The target is the minor tail protein: MIVYGDPRVWAKRMLKDDGWLSGIPCTGTVPEDFSGDLVWLALDGGPQLHVREQVFLRVNVFSDTPDRAMSLARRVEAVLADGVDGDPVVFCRRSTGPDLLVDGARFDVYSLFELICRPVESE

The starting antibody Fv is: VH: EVQLVQSGAEVKKPGESLKISCKGSGYTFTDHYIGWVRQMPGKGLEWMGIIHPEDSGTRYSPSFQGQVTISADKSITTAYLQWSSLKASDTAMYYCARLASSGKAVFFDLWGQGTLVTVSS VL: DIVMTQTPLSSPVTLGQPASISCRSSQSLVDDFGDNALSWLQQRPGQPPRLLIYEVSSRFSGVPDRFSGSGAGTDFTLKISRVEAEDVGVYYCMQIEQEPWTFGGGTKVEIK

Structure prediction before any mutation:
Amino acid sequence: MIVYGDPRVWAKRMLKDDGWLSGIPCTGTVPEDFSGDLVWLALDGGPQLHVREQVFLRVNVFSDTPDRAMSLARRVEAVLADGVDGDPVVFCRRSTGPDLLVDGARFDVYSLFELICRPVESE
Amino acid sequence: EVQLVQSGAEVKKPGESLKISCKGSGYTFTDHYIGWVRQMPGKGLEWMGIIHPEDSGTRYSPSFQGQVTISADKSITTAYLQWSSLKASDTAMYYCARLASSGKAVFFDLWGQGTLVTVSS
Amino acid sequence: DIVMTQTPLSSPVTLGQPASISCRSSQSLVDDFGDNALSWLQQRPGQPPRLLIYEVSSRFSGVPDRFSGSGAGTDFTLKISRVEAEDVGVYYCMQIEQEPWTFGGGTKVEIK
Repeated sequence: MIVYGDPRVWAKRMLKDDGWLSGIPCTGTVPEDFSGDLVWLALDGGPQLHVREQVFLRVNVFSDTPDRAMSLARRVEAVLADGVDGDPVVFCRRSTGPDLLVDGARFDVYSLFELICRPVESE
Repeated sequence: EVQLVQSGAEVKKPGESLKISCKGSGYTFTDHYIGWVRQMPGKGLEWMGIIHPEDSGTRYSPSFQGQVTISADKSITTAYLQWSSLKASDTAMYYCARLASSGKAVFFDLWGQGTLVTVSS
Repeated sequence: DIVMTQTPLSSPVTLGQPASISCRSSQSLVDDFGDNALSWLQQRPGQPPRLLIYEVSSRFSGVPDRFSGSGAGTDFTLKISRVEAEDVGVYYCMQIEQEPWTFGGGTKVEIK
């Protein structure tokens, strides 16, 4: 039986292992009220390839200034690219962005990452 | 030796300013956030906020936002906690602590010895 | 804010006997990725806090194996299998799942 895991678990592990990103909240949902920096991880899905799965990881980096939001988003890209370890992610490429979106007083930098994942074997 | 060494005890009057320090040594200072924690006399621990020394990016607990200033000078591997106008209620022990990680886990692994601040009217 | 409630407030224990400290959070500490961001700290008399356990059950380097952590969701436990004289102090749980990061009120372990 072939089962695929949640690659957001891998992404969070990579971000938390980085000295700059480790102290920034990393969530699967956006809290209604928060201040400062936040990294939001979401899955946009993708096709199952034979014994592999293509998944698009959406990353939204929020900050109080556009320069900081963009800098953190670039750092996220570098950390994820260096984190490809086959457990389960064997391929990571930014496919979209980073794109700056303005939402009131908060800045949101959107990036989309193409991931290719190995299955998590289960009984 | 990996350590955080804090400045000495302070005795102040209400309305005075104060800046206490936390010097890191034996590790790469700019690889870690530094947090500040208050312990009021006979009470538990309260997280005040954190700073990353590389870019001075700072976040505060809402209870301390606007009450204190957290800063750092990476050239001398030192973090600071600062009051512009002390109150008697600021009497407490103040700790700095280093944020570390292991995989996805994040925790305060190294603590300073504490700085006792006494504000008496 | 996530409120962390510890029980008991005081735990007098005979040397060599076990101690058990409970920590309950006001909401689940299981994040969107299935992780529990819960640490245990020890503060010996007159000393700063020191890390014992992180991520519920992982023992920090140099911490004796008589300390163990368990739990999930909202209910967590620190156990000391055989209390020694050096274990006297106040124990705190701490969550870092949601800012503001919060501590339990502390549990004093003392020798009777």

Every contact and ranking below reflects how a computed structure portrays the interface, and none comes from an experiment.

## Heavy-chain I50T

Ile50 in CDR-H2 (numbering is sequential along each chain) only grazes target Gly23. With threonine in its place, the mutant ranks about the same as the starting design, which remains the running best. Thr50 has no stable partner, and light-chain Phe33 loses target Cys26. Heavy-chain Arg59 trades its hydrogen bond to the target's Gly23 backbone for one to the Asp37 backbone, plus contact with Pro25. These shifts appear to balance.

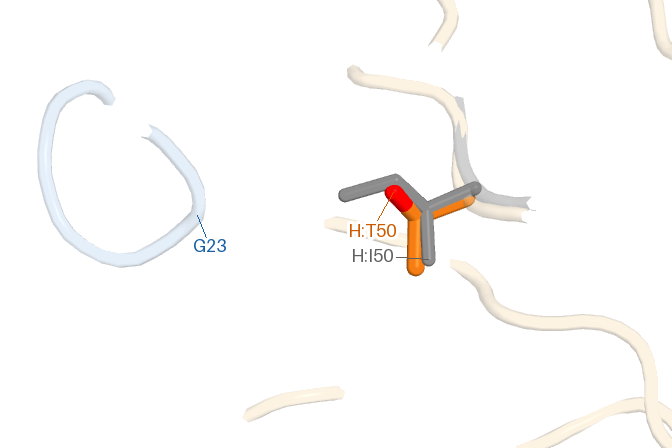
Heavy-chain I50T beside target Gly23, with the old side chain gray, the new one orange and the target blue. The close-ups each come from a single predicted structure, whose polar contacts are dashed; the description keeps to bonds found in a majority of the models.

## Heavy-chain E54M

This edit puts methionine in place of Glu54, a CDR-H2 residue with no lasting hold on the target. The ranking is essentially unchanged, and the edit is dropped. Methionine finds no partner either, which probably explains the indifference.

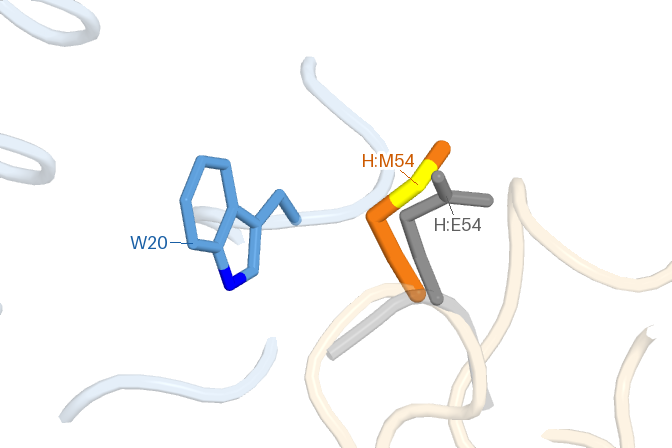
Heavy-chain E54M with target Trp20.

## Light-chain D35S

Asp35 in CDR-L1 forms a salt bridge with target Lys12. The serine mutant ranks worse and is set aside. Its placement on the target is too uncertain for contacts to be read. Losing a negative charge near the lysine is a plausible cause.

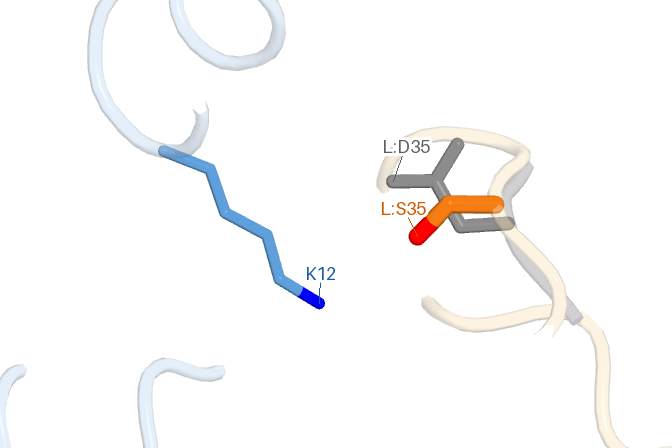
Light-chain D35S with target Lys12.

## Heavy-chain H52F

His52 in CDR-H2 hydrogen-bonds to the backbone of target Gly19 and rests against Trp20. With phenylalanine here, the mutant ranks far better and becomes the running best. Phe52 gives up the hydrogen bond and lies against both residues, while heavy-chain Lys104 gains contact with target Val9 and Lys12. A glycine beside a tryptophan offers exposed backbone and a broad aromatic surface, which a larger, less polar ring probably covers better than histidine does.

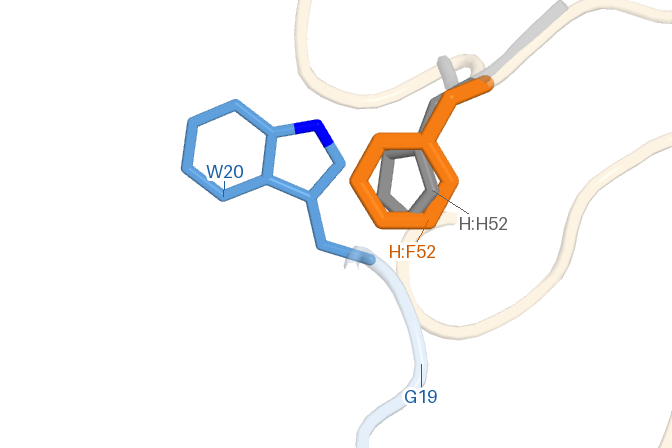
Heavy-chain H52F with target Gly19 and Trp20.

## Heavy-chain Y33K

Tyr33 in CDR-H1 hydrogen-bonds to the backbone of target Trp20 and leans on Trp20 and Gly23. Lysine in this position ranks far worse and is rejected. It still touches target Trp20 and bonds to the backbone of Trp20 and Ser22, but leaves Gly23. Heavy-chain Arg59 also leaves Gly23, for target Gly36 and a salt bridge with Asp64, and heavy-chain Asp55 settles against target Trp20. The new polar contacts apparently cannot replace an aromatic ring over Gly23.

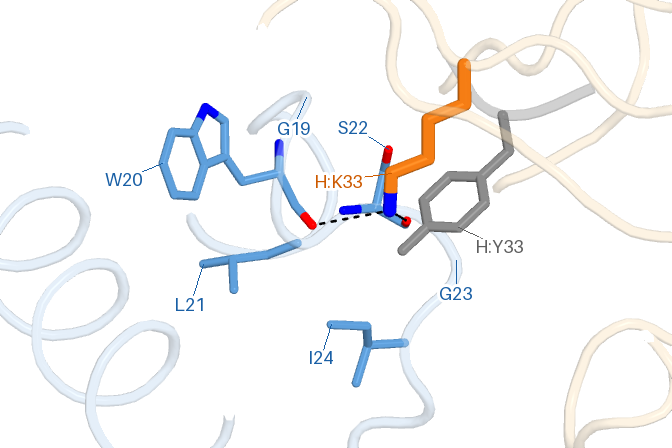
Heavy-chain Y33K with target residues Gly19 through Ile24.

## Heavy-chain Y33W

The same Tyr33, with its hold on target Trp20 and Gly23, now becomes tryptophan. This mutant ranks better, so the running best carries H52F/Y33W. Trp33 hydrogen-bonds to the target backbone at Gly19 and Trp20 and covers Gly23 and Ile24. The indole likely helps by keeping a hydrogen-bond donor while extending the nonpolar contact to the isoleucine.

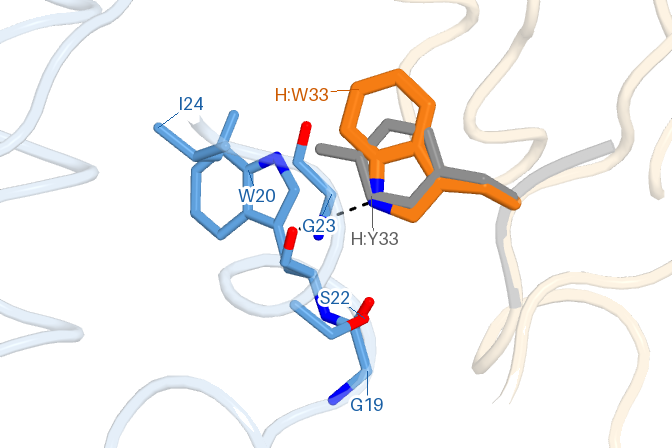
Heavy-chain Y33W with target Gly19, Trp20, Ser22, Gly23 and Ile24.

## Heavy-chain F52Y

Tyrosine adds a hydroxyl to Phe52, the CDR-H2 ring lying on target Gly19 and Trp20. The mutant ranks level with the running best, and phenylalanine stays. Tyr52 keeps these contacts and adds a hydrogen bond to the Trp20 backbone. The shared six-membered ring therefore seems to matter more than hydrogen bonding.

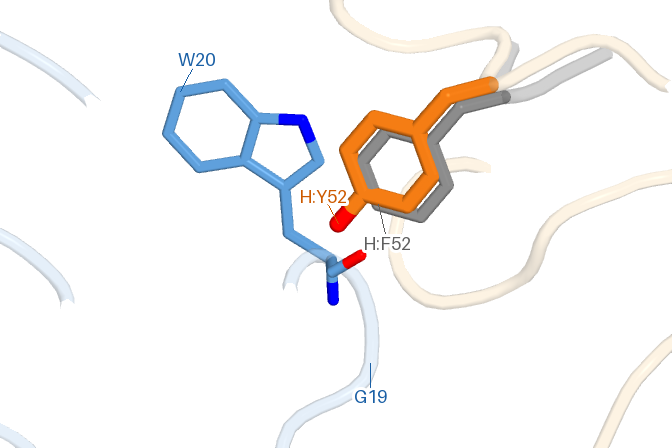
Heavy-chain F52Y with target Gly19 and Trp20.

## Heavy-chain W33Q

Glutamine replaces Trp33 in CDR-H1, which bonds to the target backbone at Gly19 and Trp20 and covers Gly23 and Ile24. The result ranks far worse, and tryptophan is retained. No reliable arrangement of the complex emerges. Glutamine, like lysine, can donate hydrogen bonds, so the missing aromatic surface is the likelier cause.

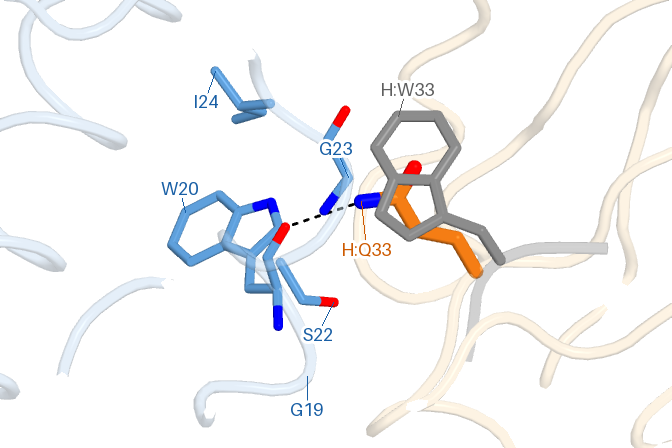
Heavy-chain W33Q with target Gly19, Trp20, Ser22, Gly23 and Ile24.

## Heavy-chain T58A

Thr58 in CDR-H2 makes no persistent contact with the target. Trimming it to alanine leaves the ranking about where it was, and the edit is not kept. Ala58 is equally unengaged, suggesting that this side chain contributes little to recognition.

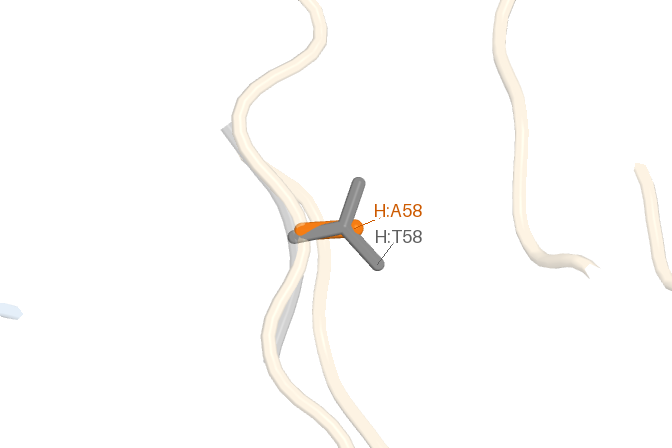
Heavy-chain T58A, with no target residue near enough to draw.

## Light-chain D31F

Asp31 in CDR-L1, here changed to phenylalanine, forms a salt bridge with target Lys12. The mutant ranks much the same and is not carried forward. Phe31 finds no steady partner, and light-chain Asp32 loses part of its hold on target Gly28 and Thr29. In the heavy chain, Ile50 closes on target Gly23 as Arg59 moves from there to target Pro25 and Asp37. The bridge may be dispensable because light-chain Asp35 still pairs with the lysine.

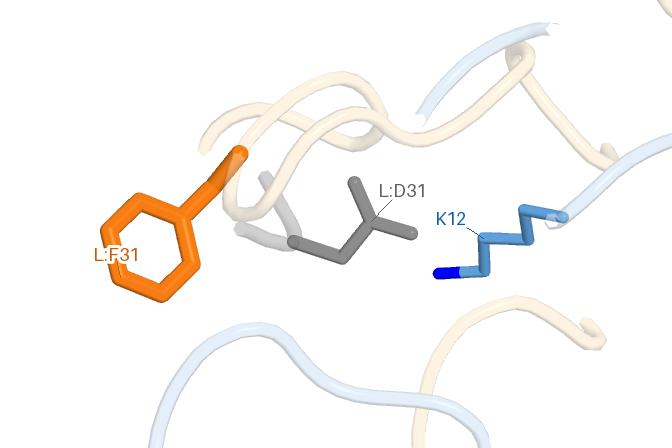
Light-chain D31F with target Lys12.

## Light-chain D32H

Asp32 in CDR-L1 sits against target Gly28 and hydrogen-bonds to the Gly28 and Thr29 backbone and the Thr29 side chain. Histidine ranks about equally, so aspartate stays. His32 merely brushes target Arg8, light-chain Phe33 loses target Cys26, and light-chain Asp35 loses its bridge to target Lys12. Heavy-chain Ile50 and Arg59 shift as in the preceding mutant. The contacts do not explain why these losses cost so little, and they caution against blaming the D35S result on its salt bridge alone.

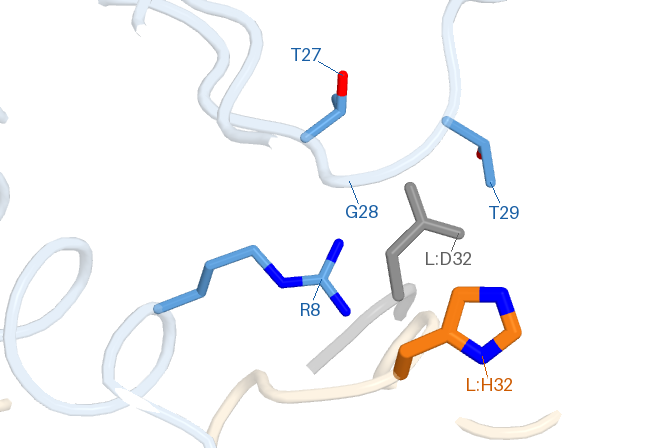
Light-chain D32H with target Arg8, Thr27, Gly28 and Thr29.

## Heavy-chain L99S

Leu99 in CDR-H3 makes only glancing contact with target Ser22 and Gly23. Serine ranks worse, and the edit is discarded. Ser99 has no stable target contact, heavy-chain Val106 loses target Lys16, and light-chain Asp32 loses its bond to the side chain of target Thr29. The leucine's nonpolar bulk may support the loops that make these contacts.

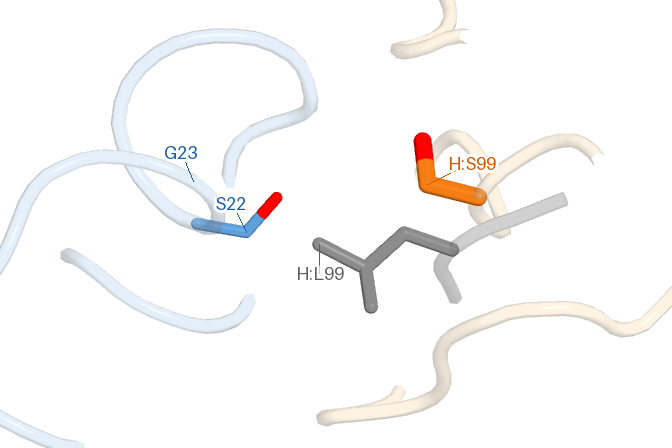
Heavy-chain L99S with target Ser22 and Gly23.

## Heavy-chain K104E

This edit reverses the charge of Lys104 in CDR-H3, which lies along target Arg13. The ranking hardly moves, and lysine is kept. Glu104 rests against target Lys12 and Arg13 without forming a salt bridge, so the contact probably depends more on the side chain's carbons than on its charge.

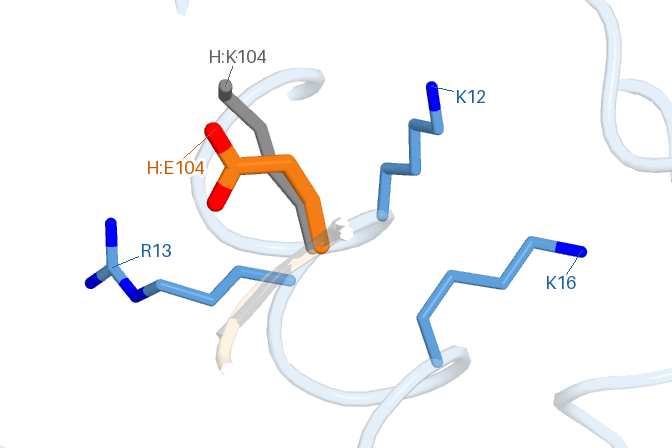
Heavy-chain K104E with target Lys12, Arg13 and Lys16.

## Heavy-chain D31G

Asp31 in CDR-H1 scarcely reaches target Gly19. The glycine mutant ranks on a par with the running best, which stands. The same faint contact persists without a side chain, suggesting that the aspartate adds little.

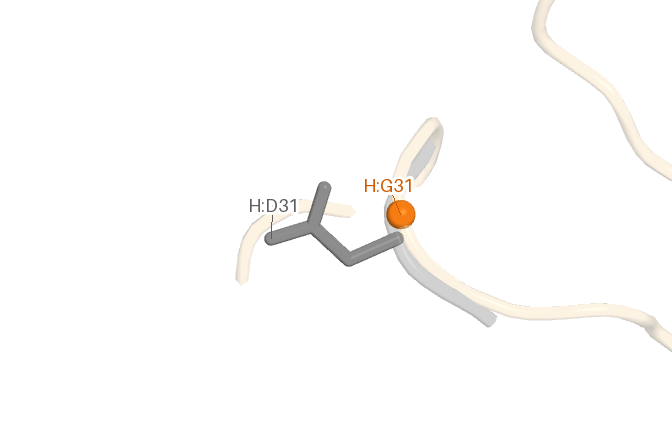
Heavy-chain D31G, with no target residue close enough to show.

## Heavy-chain R59W

Arg59 in CDR-H2 hydrogen-bonds to the backbone of target Gly23. With tryptophan here the design ranks worse, so arginine remains. Trp59 only skims target Gly36, and light-chain Asp32 loses its bond to the side chain of target Thr29. Other mutants lose the Gly23 bond at no cost, but in them arginine finds new partners. A rigid indole presumably lacks that adaptable polar reach.

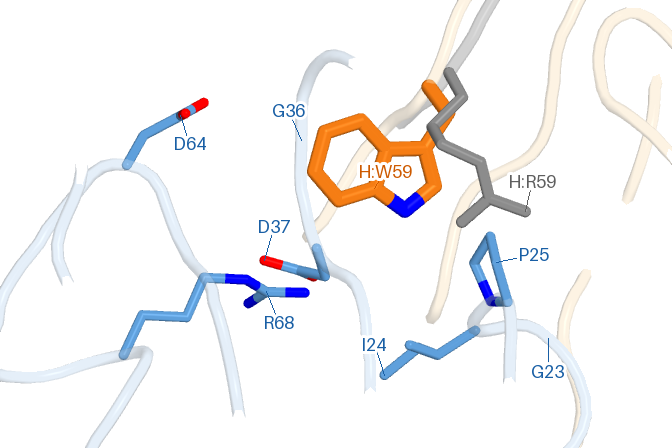
Heavy-chain R59W with target residues including Gly23, Pro25, Gly36 and Asp37.

## Heavy-chain K104L

Lys104, the CDR-H3 neighbor of target Arg13, is exchanged for uncharged leucine. The mutant ranks about the same and is not adopted. Like glutamate, Leu104 contacts target Lys12 and Arg13. Positive, negative and neutral side chains fare alike, which suggests that charge matters little here.

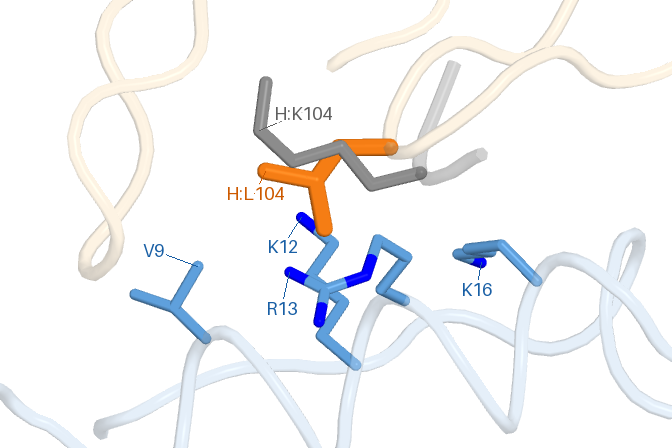
Heavy-chain K104L with target Val9, Lys12, Arg13 and Lys16.

## What the predictions favor

The best design overall carries heavy-chain H52F/Y33W and ranks far better than the start, with a confidently predicted interface.

Its sequence is: VH: EVQLVQSGAEVKKPGESLKISCKGSGYTFTDHWIGWVRQMPGKGLEWMGIIFPEDSGTRYSPSFQGQVTISADKSITTAYLQWSSLKASDTAMYYCARLASSGKAVFFDLWGQGTLVTVSS VL: DIVMTQTPLSSPVTLGQPASISCRSSQSLVDDFGDNALSWLQQRPGQPPRLLIYEVSSRFSGVPDRFSGSGAGTDFTLKISRVEAEDVGVYYCMQIEQEPWTFGGGTKVEIK

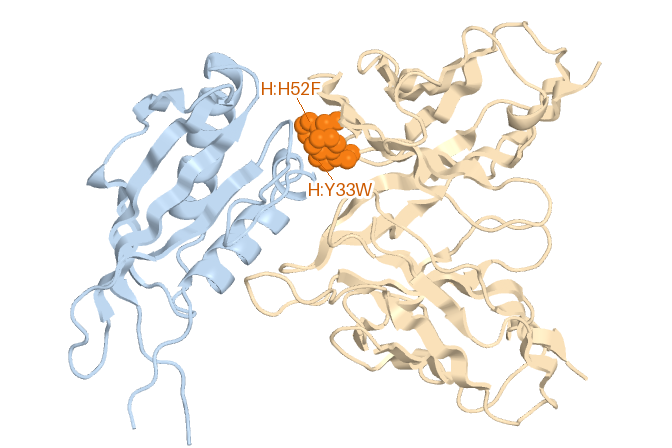
The whole final complex, with the target pale blue, the binder pale orange and the side chains of heavy-chain H52F/Y33W as orange spheres.

Above all, the predictions favor aromatic cover for the target stretch from Gly19 to Ile24. Heavy-chain position 33 does best with tryptophan, which combines a broad ring with a donor for the target backbone. Heavy-chain position 52 prefers phenylalanine or tyrosine to histidine. Around these rings, the heavy chain is best served by the long, polar Arg59 and the nonpolar Leu99.

In the light chain, Asp35 is favored near target Lys12, whereas Asp31 and Asp32 each tolerate the replacement tried. Light-chain Phe33 spans a target patch that includes Arg8, Lys12, Thr27 and Leu41. Heavy-chain Asp55 pairs with target Arg68, and heavy-chain Ser101 and Val106 engage target Lys16. These residues and Phe33 are never varied, so their importance is untested.

The edits tried at heavy-chain positions 31, 50, 54, 58 and 104 make little difference. What the predictions disfavor is serine at light-chain 35 or heavy-chain 99, tryptophan at heavy-chain 59 and, most strongly, a flexible polar side chain in place of the ring at heavy-chain 33.